Tuning a nanobody against a winged helix-turn-helix protein

The target is a winged helix-turn-helix domain-containing protein from Halobacteria: MASKQENEAGTNEEINWNVISYVISSHYRLAVLERLSEGPATPTRIASDTEQHVAHISRALQRLRERDQVDLLVPEDRTKGRVYGLTDEGERSWKIIDEEELL

The binder starts as this nanobody, numbered sequentially along its chain: QVQLQESGGGLVQAGGSLRLSCAASGYTISSLRMGWYRQAPGKEREFVAAIYVSGRTLYADSVKGRFTISRDNAKNTVYLQMNSLKPEDTAVYYCAAADWNSDDDYYWGQGTQVTVSS

A model of the two together, with the target as the first chain:
């Protein structure tokens, strides 16, 4: 990070270790990110696929959304079929976690 | 609720060493992932090091090889040994804890100032 070129326009995106360390500090957050790496899903589907309680999944989605890792792919006022997916940042986070064997 | 108290910060010359401590109460650190973060003036807080329940460690690239995180479960304390300090290491250092089996946000300490002079 400190060694990045100071004058380069369109600088390379840095690894966000704040977010990575946060994701891997909870099995709920990790499970959500991993499941969404396989494609978009509703909280109920994520809960079923990960064998976790939907309440924990919903809290994890909220925490990850606050950190730009996941996003709601349907209008905010939708009451059912609330499909989430990884953002570009979330995909990058998952790639690092998977490749660095941080699991 | 876990309470974290950092100590060991101060003024040190470049090239020197310092050891930070983070004493925990209200929870046993052997069941927690513990970490150190830092924030320089005008910058965002950044990850420094973490130690997992298994004992596995993780370091930011900027400190790898110079900093060592460790824990003493009997004293319920986590440490950050900082060697070969540089002026760019100057920051407020924060201890953070997370429970693997929880969806809570981090629990943070109040921070301790580290100042590295040239």
């Amino acid at each position: 990070m400190a060694s990045k070129q100071e004058n380069e326009a369109g600088t390379n995106e840095e690894i966000n270790w704040n977010v990575i360390s946060y994701v891997i500090s909870s099995h709920y957050r990790l499970a959500v990110l991993e499941r969404l790496s396989e494609g978009p899903a509703t909280p109920t589907r994520i809960a079923s696929d990960t064998e976790q309680h939907v309440a924990h999944i919903s809290r994890a989605l909220q925490r990850l959304r606050e950190r730009d890792q996941v996003d709601l792919l349907v209008p905010e006022d939708r009451t059912k079929g609330r499909v989430y997916g990884l953002t570009d940042e979330g995909e990058r986070s998952w790639k690092i976690i998977d490749e660095e064997e941080l699991l | 609720q876990v309470q974290l108290q950092e100590s060991g910060g101060g003024l040190v010359q470049a090239g020197g060493s310092l050891r930070l401590s983070c004493a925990a109460s209200g929870y046993t650190i052997s069941s927690l992932r513990m970490g150190w973060y830092r924030q320089a003036p005008g910058k965002e807080r950044e990850f420094v090091a973490a130690i997992y329940v298994s004992g596995r460690t993780l370091y930011a690239d900027s400190v790898k090889g110079r900093f060592t995180i460790s824990r003493d479960n009997a004293k319920n304390t986590v440490y950050l040994q900082m060697n070969s300090l540089k002026p760019e290491d100057t920051a407020v250092y924060y201890c953070a804890a997370a429970d693997w089996n929880s969806d809570d946000d981090y629990y943070w300490g109040q921070g301790t100032q580290v100042t590295v002079s040239s």

Nothing here is measured in a lab: every structure is a computer prediction, and every effect is judged from the predicted interface.

What does Y52I+D103N do? Binder Y52 rests on target I24, while binder D103 lies against target Y28 and forms a salt bridge with R59. The pair is predicted to weaken binding, so the starting design remains the parent, the one the next variant is built on. I52 adds target L102, and N103 trades the salt bridge for hydrogen bonds. The cost may lie elsewhere, since binder R33 loses its hydrogen bond to target S21 and binder W100 comes off target I24 and S25.

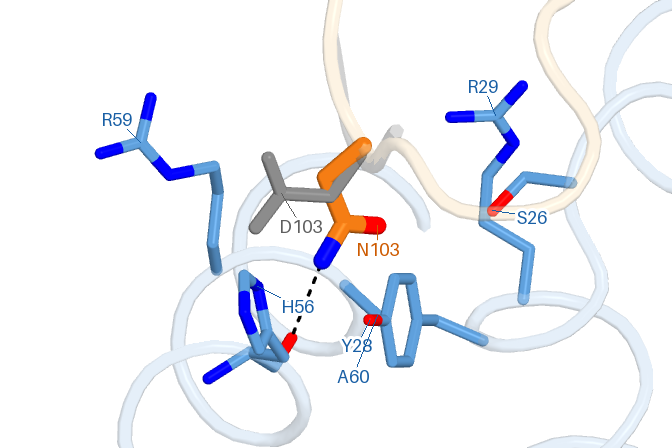
D103N near target Y28, R29, H56 and R59, with the old side chain gray, the new one orange and the target blue. Here and below, any dashes link polar atoms that lie close in one sampled model; a bond that most other predictions lack is treated as absent in the text.

How about R33F+Y52N+R56A+Y106F? Binder R33 hydrogen-bonds to target S21, Y52 touches target I24, and R56 and Y106 both hydrogen-bond to the target's backbone. This variant is predicted to strengthen binding and becomes the parent. F33 spreads over target S21, I24 and S25, and F106 covers target Y22 and S25, while N52 and A56 make no lasting contact. Nonpolar rings may suit this helix face better than the polar groups they displace, though no single replacement can take the credit.

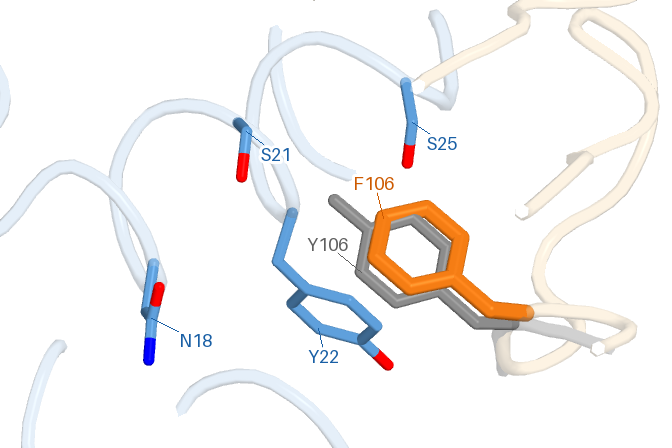
Y106F beside target N18, S21, Y22 and S25.

What happens with F33V+S102R? Binder F33 covers target S21, I24 and S25, and binder S102 has a backbone hydrogen bond with target S26. The change is expected to hurt badly. R102 keeps that bond, but V33 reaches only S25. Valine is probably too short to span the helix face, although the added positive charge may also contribute.

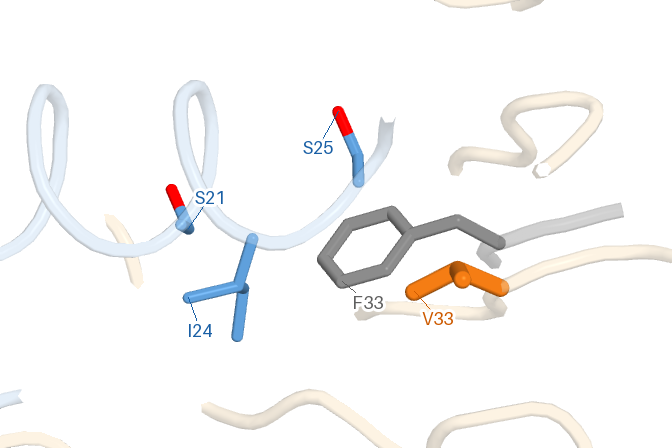
F33V with target S21, I24 and S25.

Where does Y59E+N101R+D103R+D105P lead? Binder Y59 grazes target W17, N101 leans on target H27, D103 pairs with target R59, and D105 with target R63 and R67. Together the replacements are predicted to diminish binding sharply. R103 hydrogen-bonds to target H56 but puts a positive charge beside R59, and P105 holds nothing. Charge repulsion and lost salt bridges are likely causes at this arginine-rich patch.

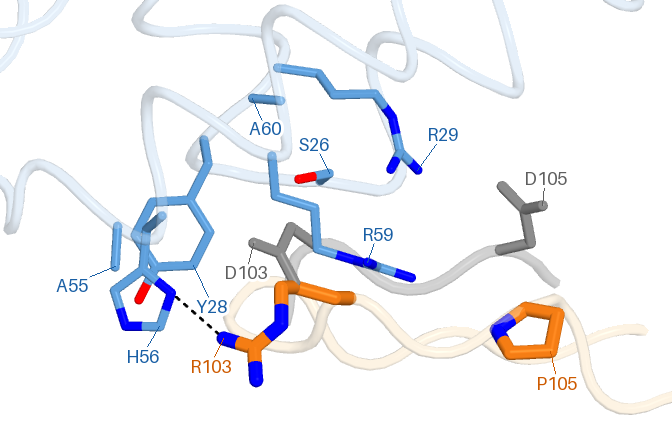
D103R+D105P, with target Y28, R29, H56 and R59.

Does D99S+W100F make a difference? Binder D99 only brushes target S25, whereas W100 lies along target S25, S26 and H27. The variant is predicted to weaken binding. S99 stays peripheral, and F100 keeps the tryptophan's contacts and adds target L30. Binder D103 does slip off target Y28, but the contacts offer no clear explanation.

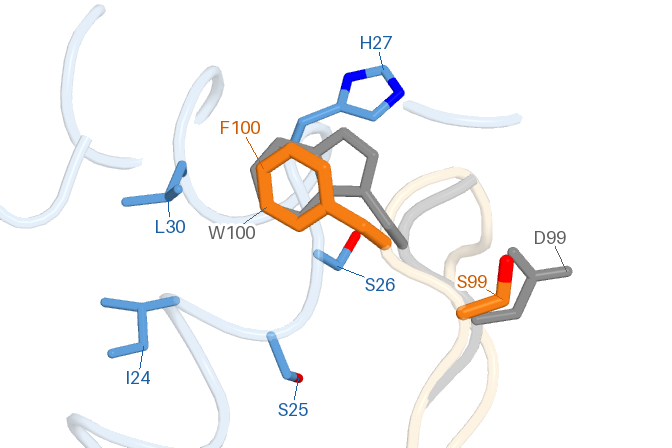
D99S+W100F by target S25, S26, H27 and L30.

And D99Y+N101A? Binder D99 sits at the edge of target S25, and N101 rests on target H27. These replacements are expected to hurt. The tyrosine finds nothing new, and A101 gives up H27 for a glancing touch on target Y28, so the missing histidine contact is a plausible cause.

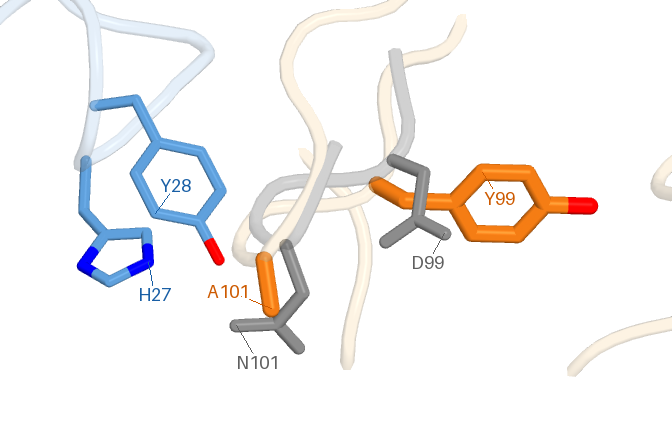
D99Y+N101A with target H27 and Y28.

What comes of Y59I+D103L+D104F+F106Q? Binder Y59 skims target W17, D103 pairs with target R59, D103 and D104 have backbone hydrogen bonds with target R29, and F106 covers target Y22 and S25. The set is predicted to weaken binding greatly. L103 still nestles against the target but makes no polar bonds, and the other three have no stable contact. Greasy side chains seem a poor match for the arginine patch, and glutamine probably cannot stand in for a flat ring.

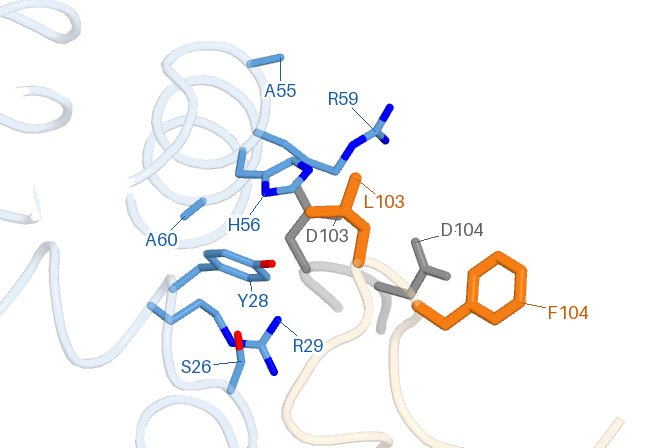
D103L+D104F near target Y28, R29, H56 and R59.

How does S102A+D105F fare? Binder S102 bonds through the backbone with target S26, and D105 engages target Y22, R63 and R67. This pair is predicted to diminish binding. A102 loses its bond, F105 finds no partner, and neighboring binder residues shed backbone bonds to target R29 and R63. The small polar residues may help seat this loop, CDR3.

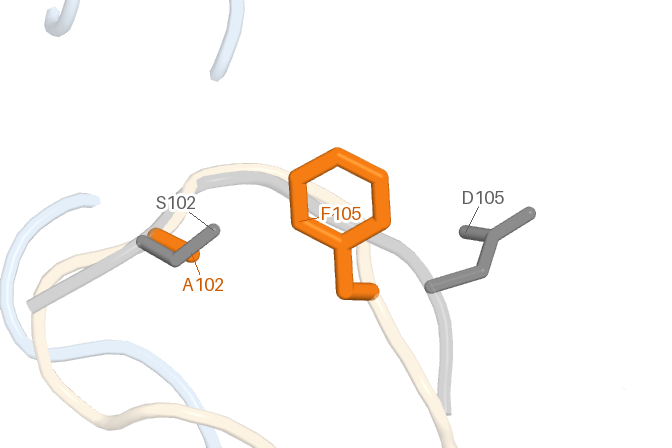
S102A+D105F, with the old binder laid onto the new pose.

What about F33T+D105E? Binder F33 spans target S21, I24 and S25, while D105 hydrogen-bonds to target Y22 and pairs with R63 and R67. The variant is expected to hurt a great deal. T33 reaches only S25, as valine did. E105 keeps the salt bridges but loses Y22 and approaches target E66, a like charge. Either poorer coverage or repulsion could be responsible.

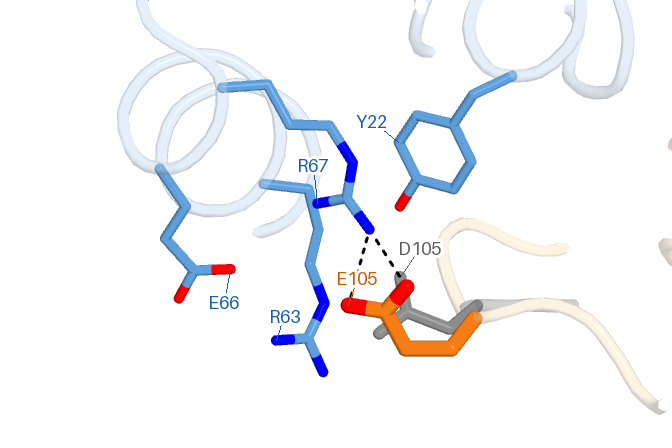
D105E among target Y22, R63, E66 and R67.

What is the effect of S54N+W100Y+D103N? Binder S54 has no regular partner, W100 lies along target S25 to H27, and D103 forms its salt bridge with target R59. The trio is predicted to boost binding and is carried forward. N54 hydrogen-bonds to the backbone of target L103, and Y100 adds target L30. N103 gives up the salt bridge but touches target A60 and bonds to the backbone of H56. Binder N52 also gains a bond to the backbone of target I24. These backbone bonds may outweigh the lost charge pair, but D103N also appeared in the first, weaker-ranked variant, so its company evidently matters.

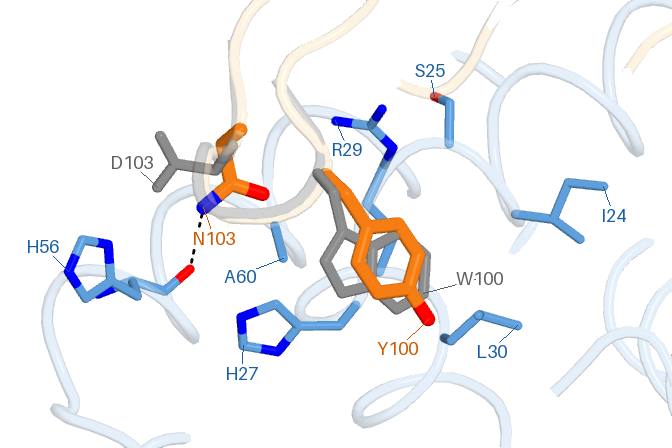
W100Y+D103N with target H27, R29, L30, H56 and A60.

What does D99T+N103S change? Binder D99 brushes target S25, and N103 sits against target Y28, R59 and A60 while bonding to the H56 backbone. The replacements are predicted to weaken binding severely. T99 remains marginal, and S103 keeps the packing but loses H56, perhaps because serine is too short. Binder N101 also lets go of target H27, which may add to the damage.

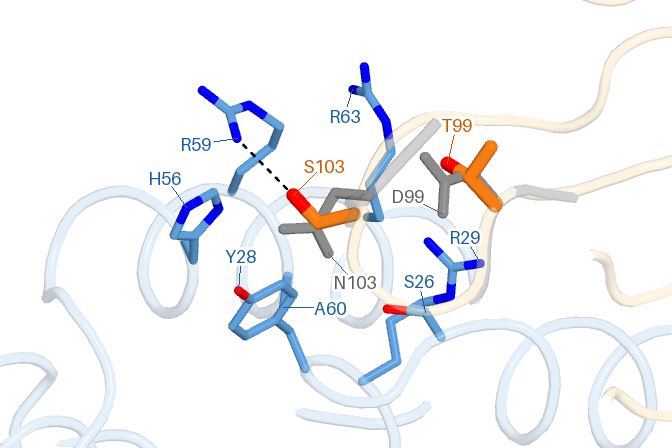
D99T+N103S, with target Y28, R29, H56, R59 and A60.

What if Y100W+N103D restores two original residues? In the parent, Y100 reaches target L30, and N103 reaches target H56 and A60. The reversal is expected to hurt considerably. Those contacts vanish, as does binder N101's hydrogen bond to target H27, and the old salt bridge does not return. Since binder N54 is still present, it seems insufficient alone, and Y100, N103 or both must matter to the prediction.

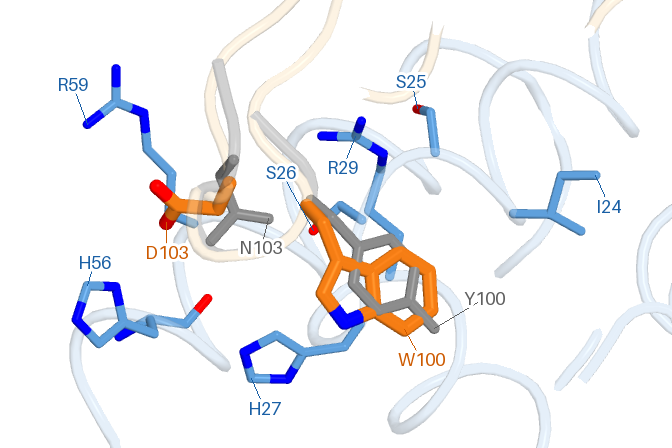
Y100W+N103D near target S25, H27, R29, H56 and R59.

How does T57V+L58K+D99Y+D104G play out? Binder L58 lies against target W17 and L102, while the other three touch the target only lightly. The combination is predicted to diminish binding drastically. The binder can no longer be placed reliably, so there are no new contacts to read. A charged lysine on a hydrophobic patch is one suspect, and a loop loosened by glycine is another.

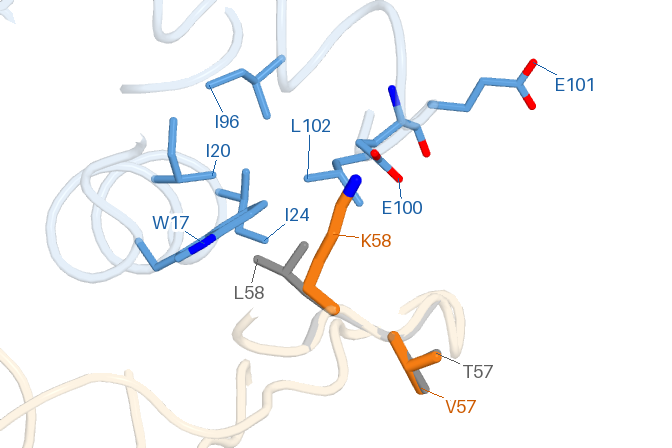
T57V+L58K laid onto the parent's pose, with target W17, I20, I24 and L102.

What follows from F33Y+Y100F+D105V? Binder F33 covers target S21, I24 and S25, Y100 lies on target S25 to H27 and L30, and D105 bonds with target Y22, R63 and R67. This variant is predicted to weaken binding. F100 keeps the same contacts, but Y33 loses S21 and V105 retains none of the aspartate's partners. Those losses are the likeliest explanation.

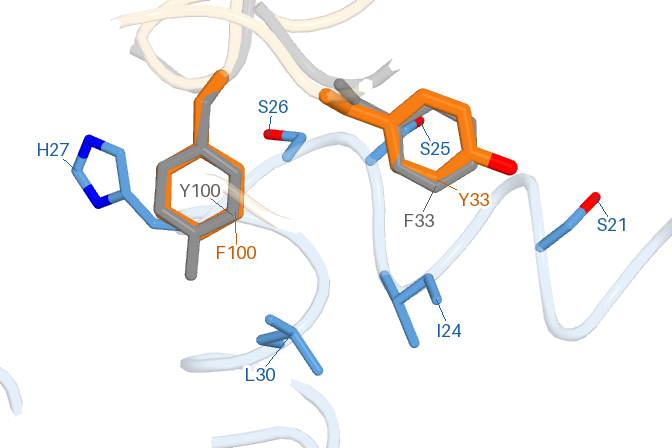
F33Y+Y100F with target S21, I24, S25, H27 and L30.

How about N52I+V53P? Binder N52 hydrogen-bonds to the backbone of target I24, and V53 has no consistent contact. The pair is expected to help, giving a new parent. I52 settles on target I24 and L102, and binder A56 and L58 gain contacts with that same patch. A few contacts go, including binder D105's hydrogen bond to target Y22. Fuller hydrophobic packing probably compensates, and P53, though it stays off the target, may stiffen this loop, CDR2. Isoleucine was also at 52 in the first variant, so it is no guarantee alone.

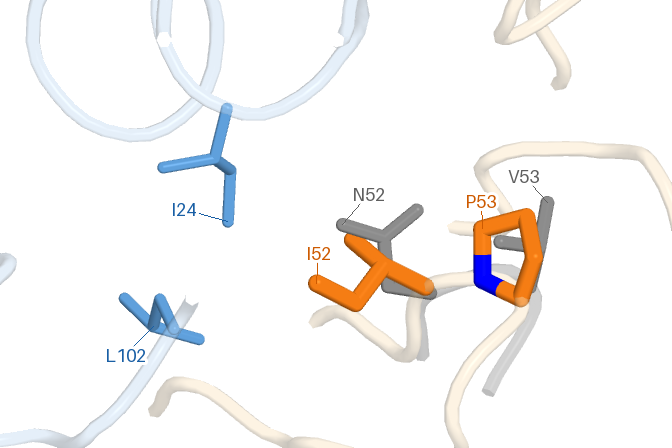
N52I+V53P beside target I24 and L102.

What does N103W+F106Y bring? Binder N103 hydrogen-bonds to target R29 and the H56 backbone, and F106 rests on target S25. The change is predicted to diminish binding steeply. Y106 keeps its contact, but W103 lies on target H56 and R59 without either bond, and binder S102 loses its bond with target S26. Tryptophan is probably too bulky for this polar site.

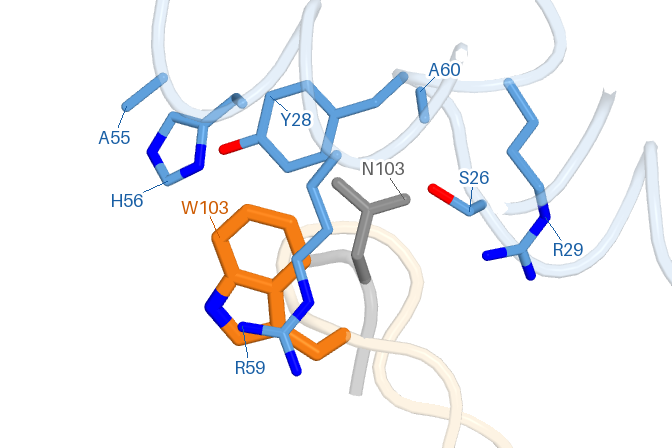
N103W near target S26, R29, H56, R59 and A60.

Where does F33Y+Y59L+Y100K take the design? Binder F33 touches target I24 and S25, Y59 grazes target W17, and Y100 covers target S25 to H27 and L30. The variant is expected to hurt substantially. Y33 and L59 keep their predecessors' contacts, but K100 loses S26 and L30, and CDR2 gives up contacts with target I24, L102 and L103. A thin, charged lysine is likely a poor substitute for a broad ring.

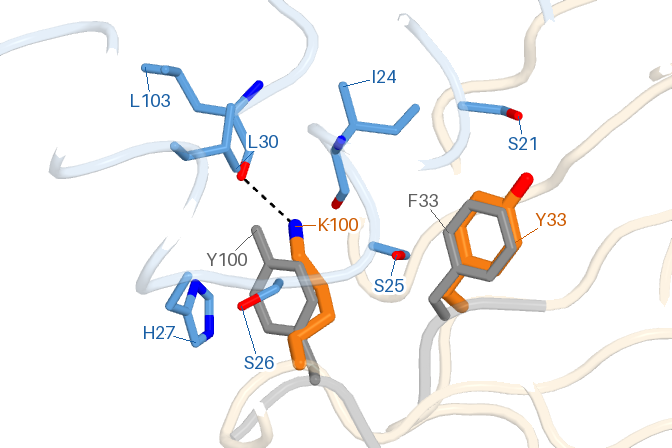
F33Y+Y100K with target I24, S25, S26, H27 and L30.

The best design is therefore the N52I+V53P variant, which differs from the start by R33F+Y52I+V53P+S54N+R56A+W100Y+D103N+Y106F. Its interface is modelled with confidence, and together these replacements are predicted to strengthen binding greatly.

Its sequence is: QVQLQESGGGLVQAGGSLRLSCAASGYTISSLFMGWYRQAPGKEREFVAAIIPNGATLYADSVKGRFTISRDNAKNTVYLQMNSLKPEDTAVYYCAAADYNSNDDFYWGQGTQVTVSS

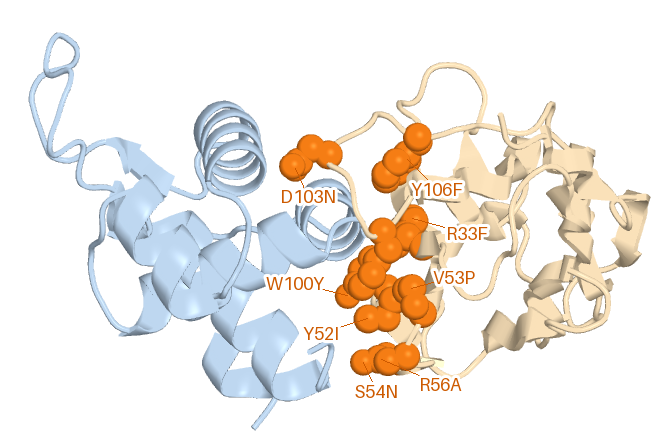
The whole final complex, with the target pale blue, the binder pale orange and side chains that differ from the start as orange spheres.

The predictions favor a binder that meets the target's hydrophobic patch of W17, I24 and L102 with nonpolar side chains, here F47, I52, A56 and L58, while binder Y37 and N54 hydrogen-bond to target S21 and the L103 backbone. They favor phenylalanine at binder positions 33 and 106 around target S25, and tyrosine at 100 across target S25 to H27 and L30. Further along CDR3 they prefer compact polar residues: N101 on target H27, S102 by target S26, and N103 bonding to target R29 and the H56 backbone. Binder D99 and D105 are not among the final design's firm contacts, yet every variant replacing either fares worse.

Because the replacements all come in groups, the warnings are inferences. The predictions disfavor small side chains at binder position 33, lysine at 58 or 100, and anything greasy, bulky or positively charged at 103, where the binder faces the target's arginines.